# A two-helix minibinder against a pseudouridine synthase

An arginine marks this site, sitting in a loop just beyond a leucine, a proline and a glycine, with a short helix nearby. The target is a pseudouridine synthase from a Bacteroidota bacterium, and the binder is a 74-residue miniprotein. Nothing here is measured in a lab: every structure is computed, and every outcome is a prediction.

Target sequence: MIMEENKFIYIAYNKPAGIVCTTEKIAGNIIDAIAHKENILPVGRLDKDSEGLILLTNNGVVINRIIHPDFQHEKEYIVTLNLPLRNQFLKQMAEGVNIGEAVTKPCRIKQETGTRRVFRIVLKQGLNRQIRRMCNALDYQVIKLQRVRIMNIKLGKLKVGEWRDLTEDEVNELFLQLT

Starting binder: QKKKKEGDEEDKEDDEEELEWYKNYLRLARELLARLKNTDVDDESGKKFKEQNIKYLEELIKYIEEEVKELEQQ

A model of the two together, with the target as the first chain:
């Protein structure tokens, strides 16, 4: 039962904006130390100018099943715009936006309470720089983009630049959703 | 050379770093695969788990290899 004795590693990291998701650019010694010891990989990527939740693991099933587009797992973002959003913006974003090479799939989107410049969006697809391209196509510029959830894993109170292990409950629920 | 917006310079650097990111990711994924292949497993449940991980890592590596080729072709 050697495999049960070597538990896989599951890390939630709150990536600062301005950092590329590479070993050299992520959190210096912390990420290097973890990756060296256990061969962990980021589960997908987050744009350099974006911030928020990144998962890391050495479990190849988890990596593939979350990254592979056929599985369409939810990722949730909080987005801050340069201008107050108009009522038509939310409808256009939700129905799909032509970003040149593709029309984005329908998605859930909701304005944040108390502001017209911030909205939440849940995507099941991950085209390159998708949210920024959607906003740009509608004549808006993204000022801040933060990923706050991947499937059942929430950023929560994790501070920018910090990381934590996933809880046992988080891991168990993650596997239930992947199967 | 006309005035450049700061955003244009960051986009170019971001594109160059994207290719480097995928190449480094590919190297690390291959190291993980090799470690997994060299891990001995005694029980039937563990053997199935190992086989699943190898399969999915190989599929991931193939996907990343295609991304690298596409980015290099520009």
């Amino acid at each position: 039962m050697i495999m049960e004795e070597n538990k896989f590693i599951y890390i939630a990291y709150n990536k600062p904006a301005g950092i590329v998701c590479t070993t050299e650019k992520i959190a210096g010694n912390i990420i290097d130390a973890i990756a060296h010891k256990e061969n962990i990989l980021p589960v997908g990527r987050l744009d350099k100018d974006s911030e928020g939740l990144i998962l890391l693991t050495n479990n190849g099933v988890v990596i593939n099943r979350i990254i592979h587009p056929d599985f369409q797992h939810e990722k949730e973002y909080i987005v801050t715009l340069n201008l107050p959003l108009r009522n038509q913006f939310l409808k256009q974003m939700a129905e799909g936006v032509n970003i040149g090479e593709a029309v984005t799939k329908p998605c859930r989107i909701k304005q944040e309470t108390g502001t017209r410049r911030v909205f939440r969006i849940v995507l099941k697809q991950g085209l390159n720089r998708q949210i920024r391209r959607m906003c740009n196509a509608l004549d808006y510029q993204v000022i801040k983009l933060q990923r706050v959830r991947i499937m059942n894993i929430k950023l929560g109170k994790l501070k920018v630049g910090e990381w934590r292990d996933l809880t046992e409950d988080e891991v168990n629920e993650l596997f239930l959703q992947l199967t | 050379q006309k005035k450049k917006k700061e955003g244009d310079e960051e986009d170019k650097e971001d594109d160059e770093e994207e290719l480097e990111w995928y190449k480094n990711y590919l190297r690390l994924a291959r190291e993980l695969l090799a470690r997994l292949k060299n891990t001995d497993v005694d029980d039937e449940s563990g053997k199935k788990f190992k086989e699943q991980n190898i399969k999915y890592l190989e599929e991931l590596i193939k996907y990343i290899e295609e991304e690298v080729k596409e980015l290099e072709q520009q």

The binder's first helix lies along the loop running from target Asn39 to Arg45, while its second meets target Phe8 and the helix beginning at Gly60. All mutations are in the binder, and each trial is compared with the baseline, the best design so far.

## The first helix and the adjoining loop

Trial 1, L32Q, gives a poorer predicted binder. Binder Leu32 packs against target Asn39, Leu41 and Asn58. Glutamine keeps the Leu41 contact and hydrogen-bonds to the Asn58 backbone, but the pose shifts and binder Arg35 loses its salt bridge to target Glu38. A nonpolar side chain seems to seat the helix better here.

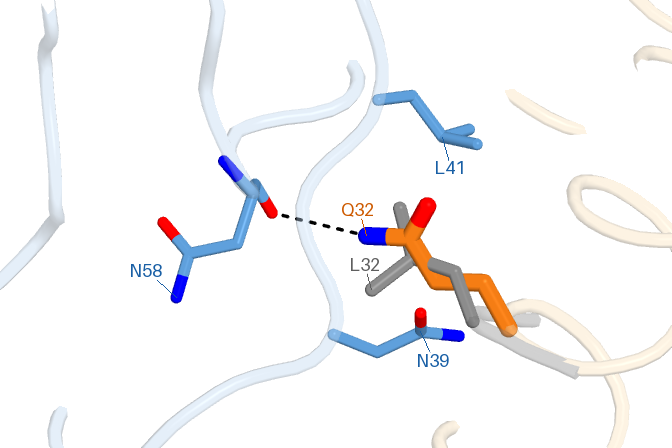
L32Q beside target Asn39, Leu41 and Asn58, with the old side chain gray, the new one orange and target residues blue. The close-ups each come from a single predicted structure, whose polar contacts are dashed; some don't hold up in repeat predictions, and the text doesn't count them.

In trial 2, N24A is predicted to be harmful. Binder Asn24 has no steady target contact, and alanine only grazes target Thr23, so the local contacts do not explain it. The effect may be indirect, since the salt bridge to target Glu38 disappears again, along with binder Lys50's packing on target Met3.

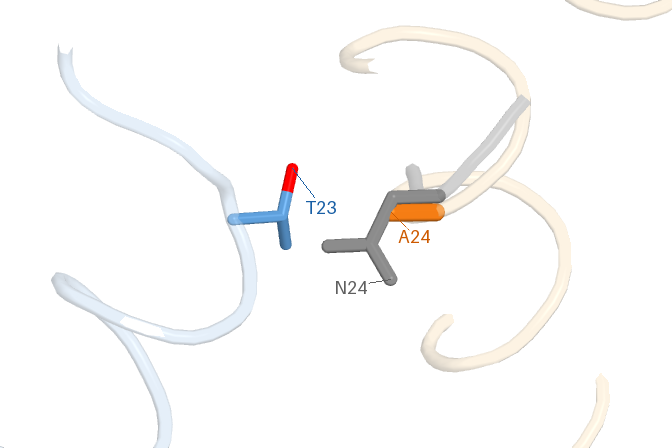
N24A near target Thr23.

Trial 3 combines D14E + L28I + V41I and yields a poorer predicted binder. Binder Ile28 keeps leucine's contact with target Leu41 and adds Thr23. Positions 14 and 41 lose their faint contacts with target Lys48 and Met3, respectively, and binder Phe49 and Lys50 also leave Met3.

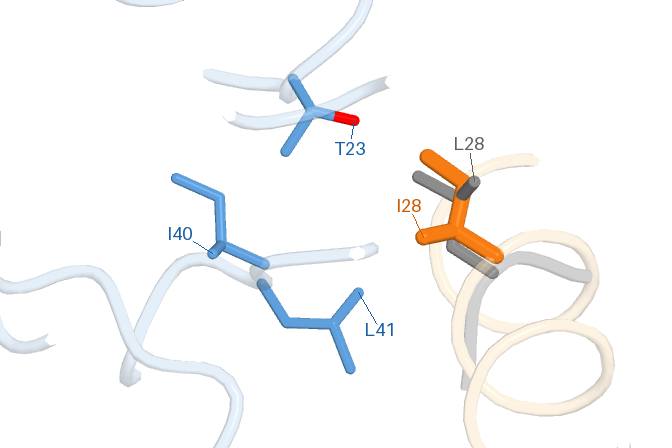
L28I with target Thr23, Ile40 and Leu41.

V41I alone, trial 4, is predicted to be harmless, leaving the design about level, and is not kept. The same contacts with target Met3 vanish, so they appear dispensable. That points to D14E, L28I or the combination as the trouble in trial 3.

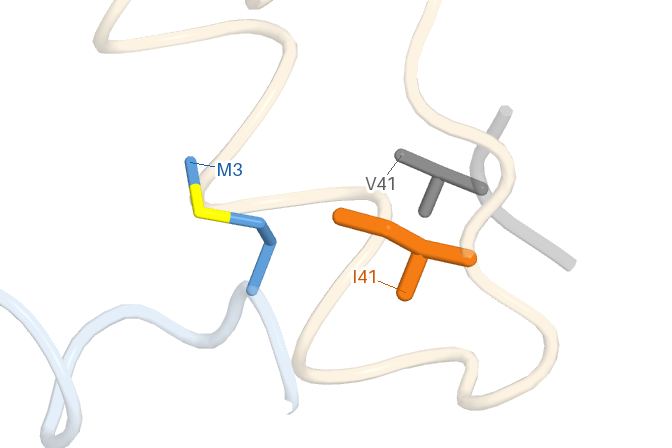
V41I near target Met3.

## Around target Pro42 and Arg45

With Y25W, trial 5 produces a better predicted binder and a new baseline. Binder Tyr25 packs on target Leu41 and Pro42 and hydrogen-bonds to the Pro42 backbone. Tryptophan preserves that bond but packs on target Gly44 and Ile67 instead, and binder Tyr63 also settles against Ile67. The larger ring probably helps by spanning the target's loop and helix. The gain comes despite lost salt bridges to target Arg45 and Glu38.

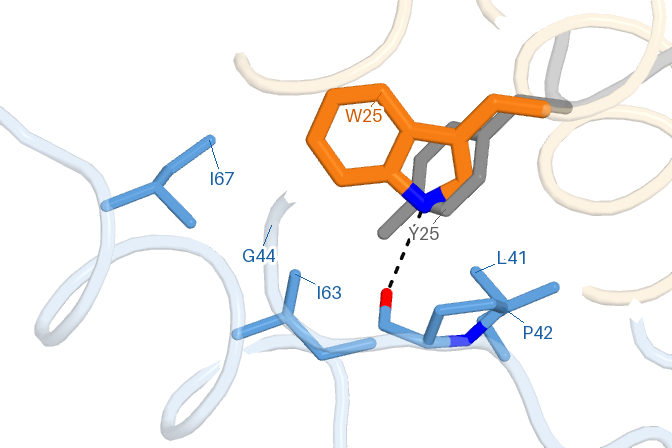
Y25W among target Leu41, Pro42, Gly44, Ile63 and Ile67.

Trial 6, E18R + R35K, is predicted to be helpful, and both mutations join the baseline. Binder Lys35 keeps arginine's hydrogen bond to the target Lys37 backbone, gives up the one to Asn39 and restores the salt bridge with Glu38. Binder Arg18 packs on target Arg45, as the glutamate did, and also reaches Asn128. Two positive charges so close look unfavorable, although arginines can stack their flat guanidinium groups. Neither mutation can be credited separately.

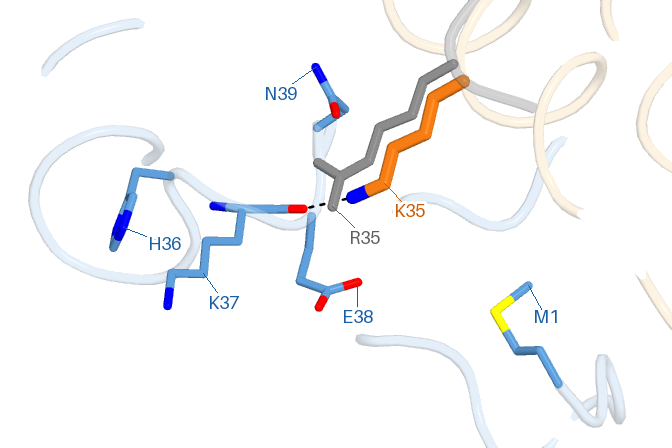
R35K with target Lys37, Glu38 and Asn39.

D11E + R18N + E31D makes trial 7 a far poorer predicted binder. Position 11 loses a salt bridge to target Arg133. Binder Asn18 hydrogen-bonds to target Arg45 but lacks arginine's packing there and on Asn128, while binder Asp14 comes away from target Asn128 and Arg129. Position 31 skims target Asn39 either way. The early part of the helix seems to lose its hold, and removing the like-charge pair does not compensate.

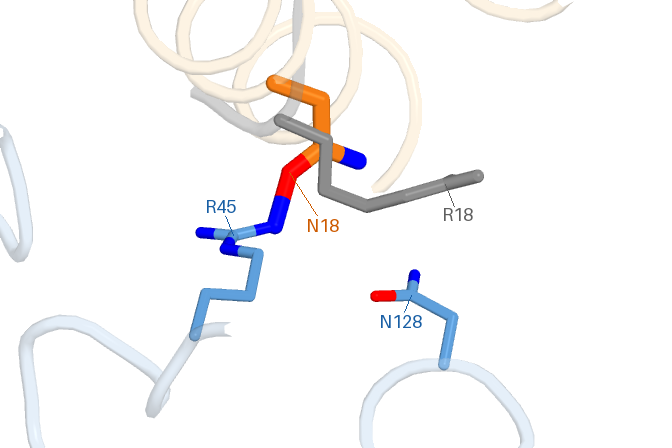
R18N beside target Arg45 and Asn128.

For trial 8, W21F + L32Q is predicted to be very harmful. Binder Trp21 lies against target Pro42, Gly44 and Arg45, whereas phenylalanine packs on Leu41 in a shifted pose. Binder Gln32 moves to target Phe8, Asn59 and Gly60, making new hydrogen bonds that do not rescue the design. L32Q was already unfavorable alone, so the smaller ring's share is uncertain.

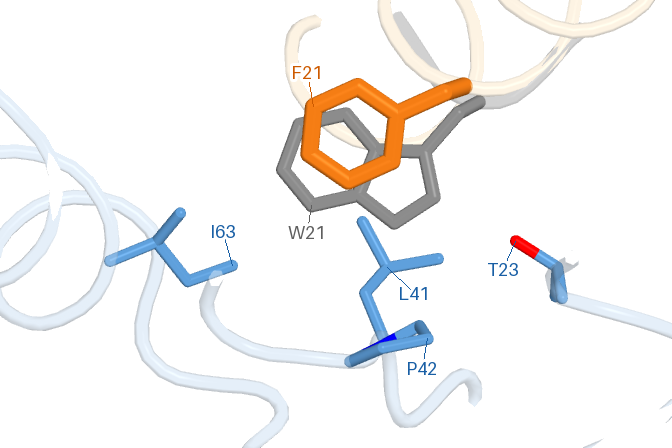
W21F with target Thr23, Leu41, Pro42 and Ile63, the old binder laid onto the new pose.

Trial 9 pairs W21Y + E59R, and the result is a much poorer predicted binder. Binder Tyr21 keeps target Arg45 and hydrogen-bonds to the Gly44 backbone, but no longer packs on Pro42 or Gly44. Position 59 only brushes target Asn64 before and after. Losing tryptophan's broad face is the likelier cause, though it is not isolated.

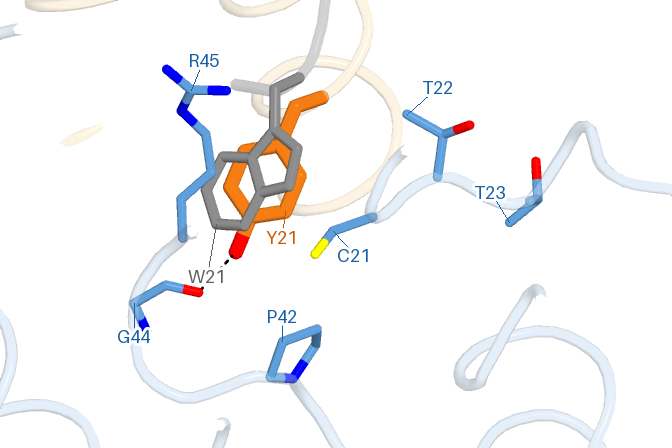
W21Y with target Pro42, Gly44 and Arg45.

## Against target Leu41 and the neighboring helix

In trial 10, K4A + A29L + L60Y is predicted to be severely harmful. No reliable pose emerges, so the new contacts cannot be read. In the baseline, binder Lys4 has no steady partner, Ala29 rests on target Leu41, and Leu60 on target Ile63, Asn64 and Ile67. Enlarging both packed side chains may crowd the interface.

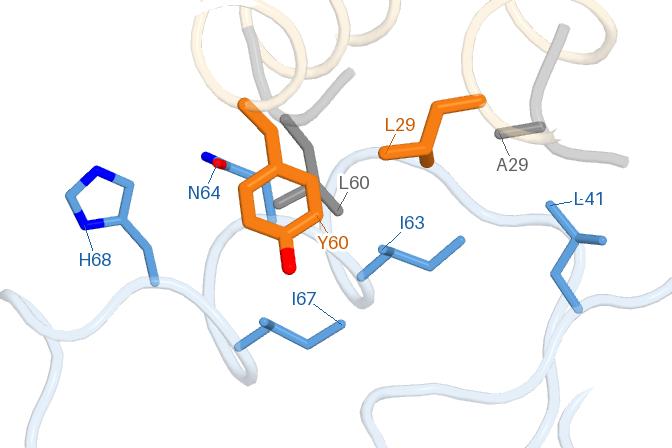
L60Y and A29L with target Leu41, Ile63, Asn64 and Ile67.

A poorer predicted binder comes from trial 11, R18K + A29G + L60M. Binder Lys18 keeps target Arg45 but loses Asn128, and binder Met60 holds only target Ile67. Binder Gly29 scarcely reaches target Leu41, which binder Leu28 also leaves. Packing thins at each mutated site, and glycine may additionally loosen the helix.

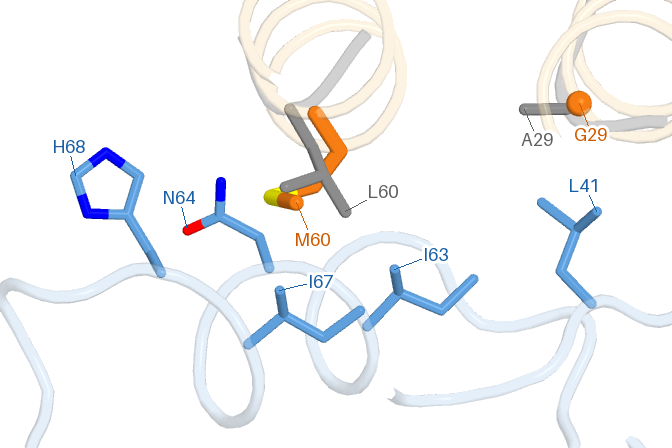
L60M and A29G with target Leu41, Ile63, Asn64 and Ile67.

Trial 12, L28I + K35R + D43M, gives a far poorer predicted binder. Binder Ile28 adds target Thr23 and Asn39 to its Leu41 contact, but binder Leu32 loses Leu41. Binder Arg35 trades the salt bridge to target Glu38 for a hydrogen bond to Asn39, and position 43 remains without a steady partner. As in trial 3, isoleucine is a suspect, since its branch near the backbone suits helices less well than leucine's shape.

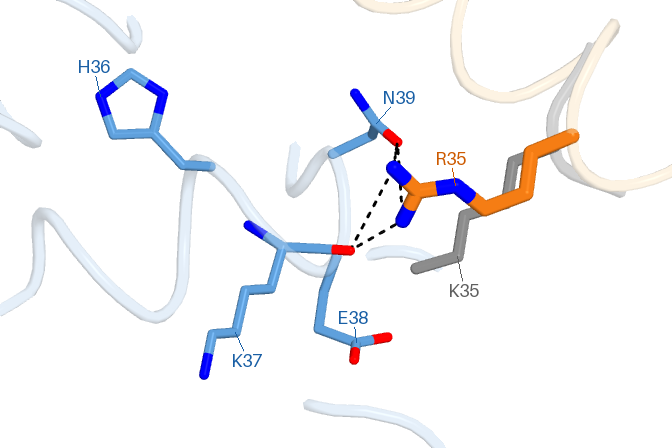
K35R with target Lys37, Glu38 and Asn39.

W21Y + L32N + K35W, trial 13, is predicted to be very harmful. The model cannot place this binder with confidence. The mutations remove the tryptophan on target Pro42, the leucine on target Leu41 and the charge facing target Glu38 all at once, so their effects cannot be separated.

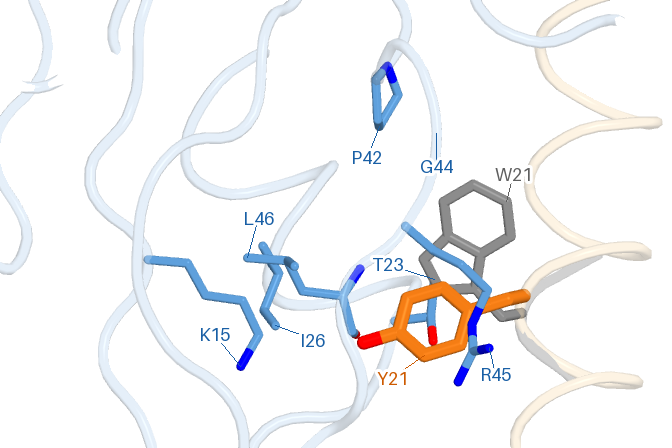
W21Y near target Thr23, Pro42, Gly44 and Arg45, the variant laid onto the earlier design's pose.

## The patches at target Asp47 and Phe8

Trial 14 brings D14N + F49E + Y56A, a better predicted binder that becomes the baseline. Binder Asn14 keeps aspartate's hydrogen bond to target Asn128 and packing on Arg129, without placing a negative charge beside Asp47. Position 49 moves from target Met3 and Glu4 to Phe8. Binder Ala56 keeps target Val61 and the backbone hydrogen bond to Asn64, trading packing on Asn64 for Gly60, which binder Leu57 also regains. Less repulsion and a closer fit are both plausible reasons, and the gain survives losing the salt bridge to target Glu38.

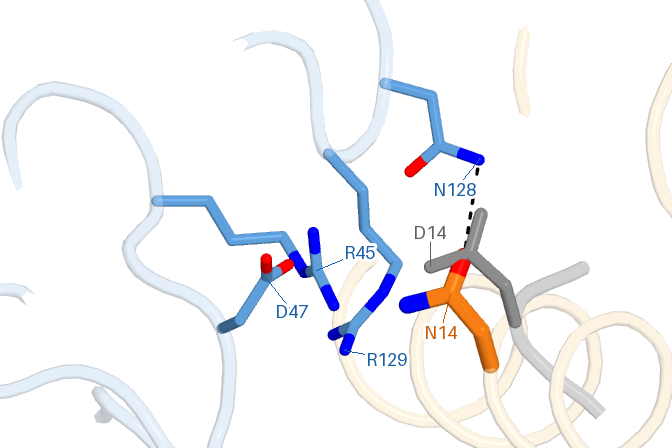
D14N with target Arg45, Asp47, Asn128 and Arg129.

In trial 15, N53Q is predicted to be neutral, so binder Asn53 stays. Both amides pack on target Phe8 and hydrogen-bond to Asn59 and the Gly60 backbone. Glutamine's extra packing on Asn59 brings no evident benefit.

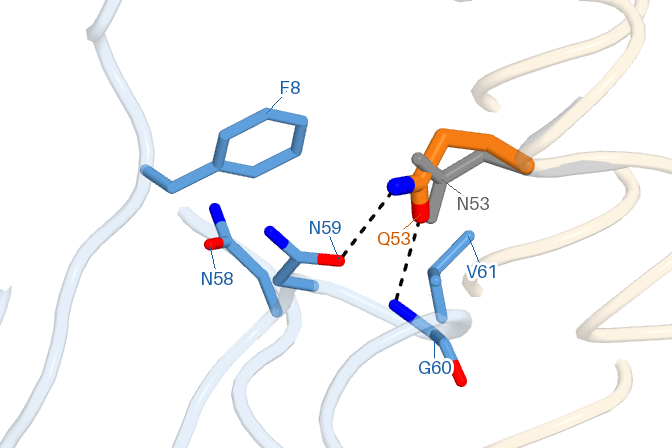
N53Q with target Phe8, Asn59 and Gly60.

## The whole interface

The best design is that of trial 14, carrying D14N + E18R + Y25W + R35K + F49E + Y56A. It is a far better predicted binder than the start, with a confidently modelled interface.

Final binder: QKKKKEGDEEDKENDEERLEWYKNWLRLARELLAKLKNTDVDDESGKKEKEQNIKALEELIKYIEEEVKELEQQ

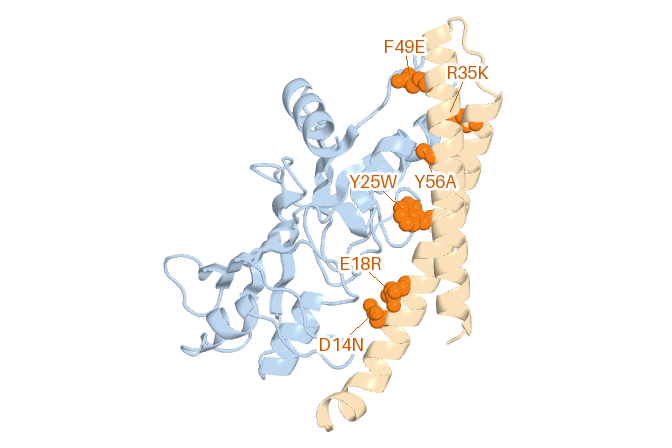
The final complex, with the target pale blue, the binder pale orange and side chains that differ from the start as orange spheres.

The predictions favor tryptophan at binder position 21, covering target Pro42, Gly44 and Arg45, and at 25, linking the Pro42 backbone to Ile67. They favor leucines at 28 and 32 and alanine at 29 around target Leu41, with leucine at 60 against target Ile63. Asparagine at 14 and arginine at 18 suit the target's Asn128 patch, and lysine at 35 suits its Lys37 to Asn39 stretch. On the second helix, either amide serves at 53, and alanine fits at 56 against target Gly60 and Val61.

The clearest things to avoid are glutamine at binder position 32 and alanine at 24. Smaller rings at 21, isoleucine at 28 and resized side chains at 29 and 60 also look unfavorable, though they were tried only in combinations. Overall, the predictions favor well-fitted packing along the target's Leu41 to Arg45 loop over preserving any particular salt bridge.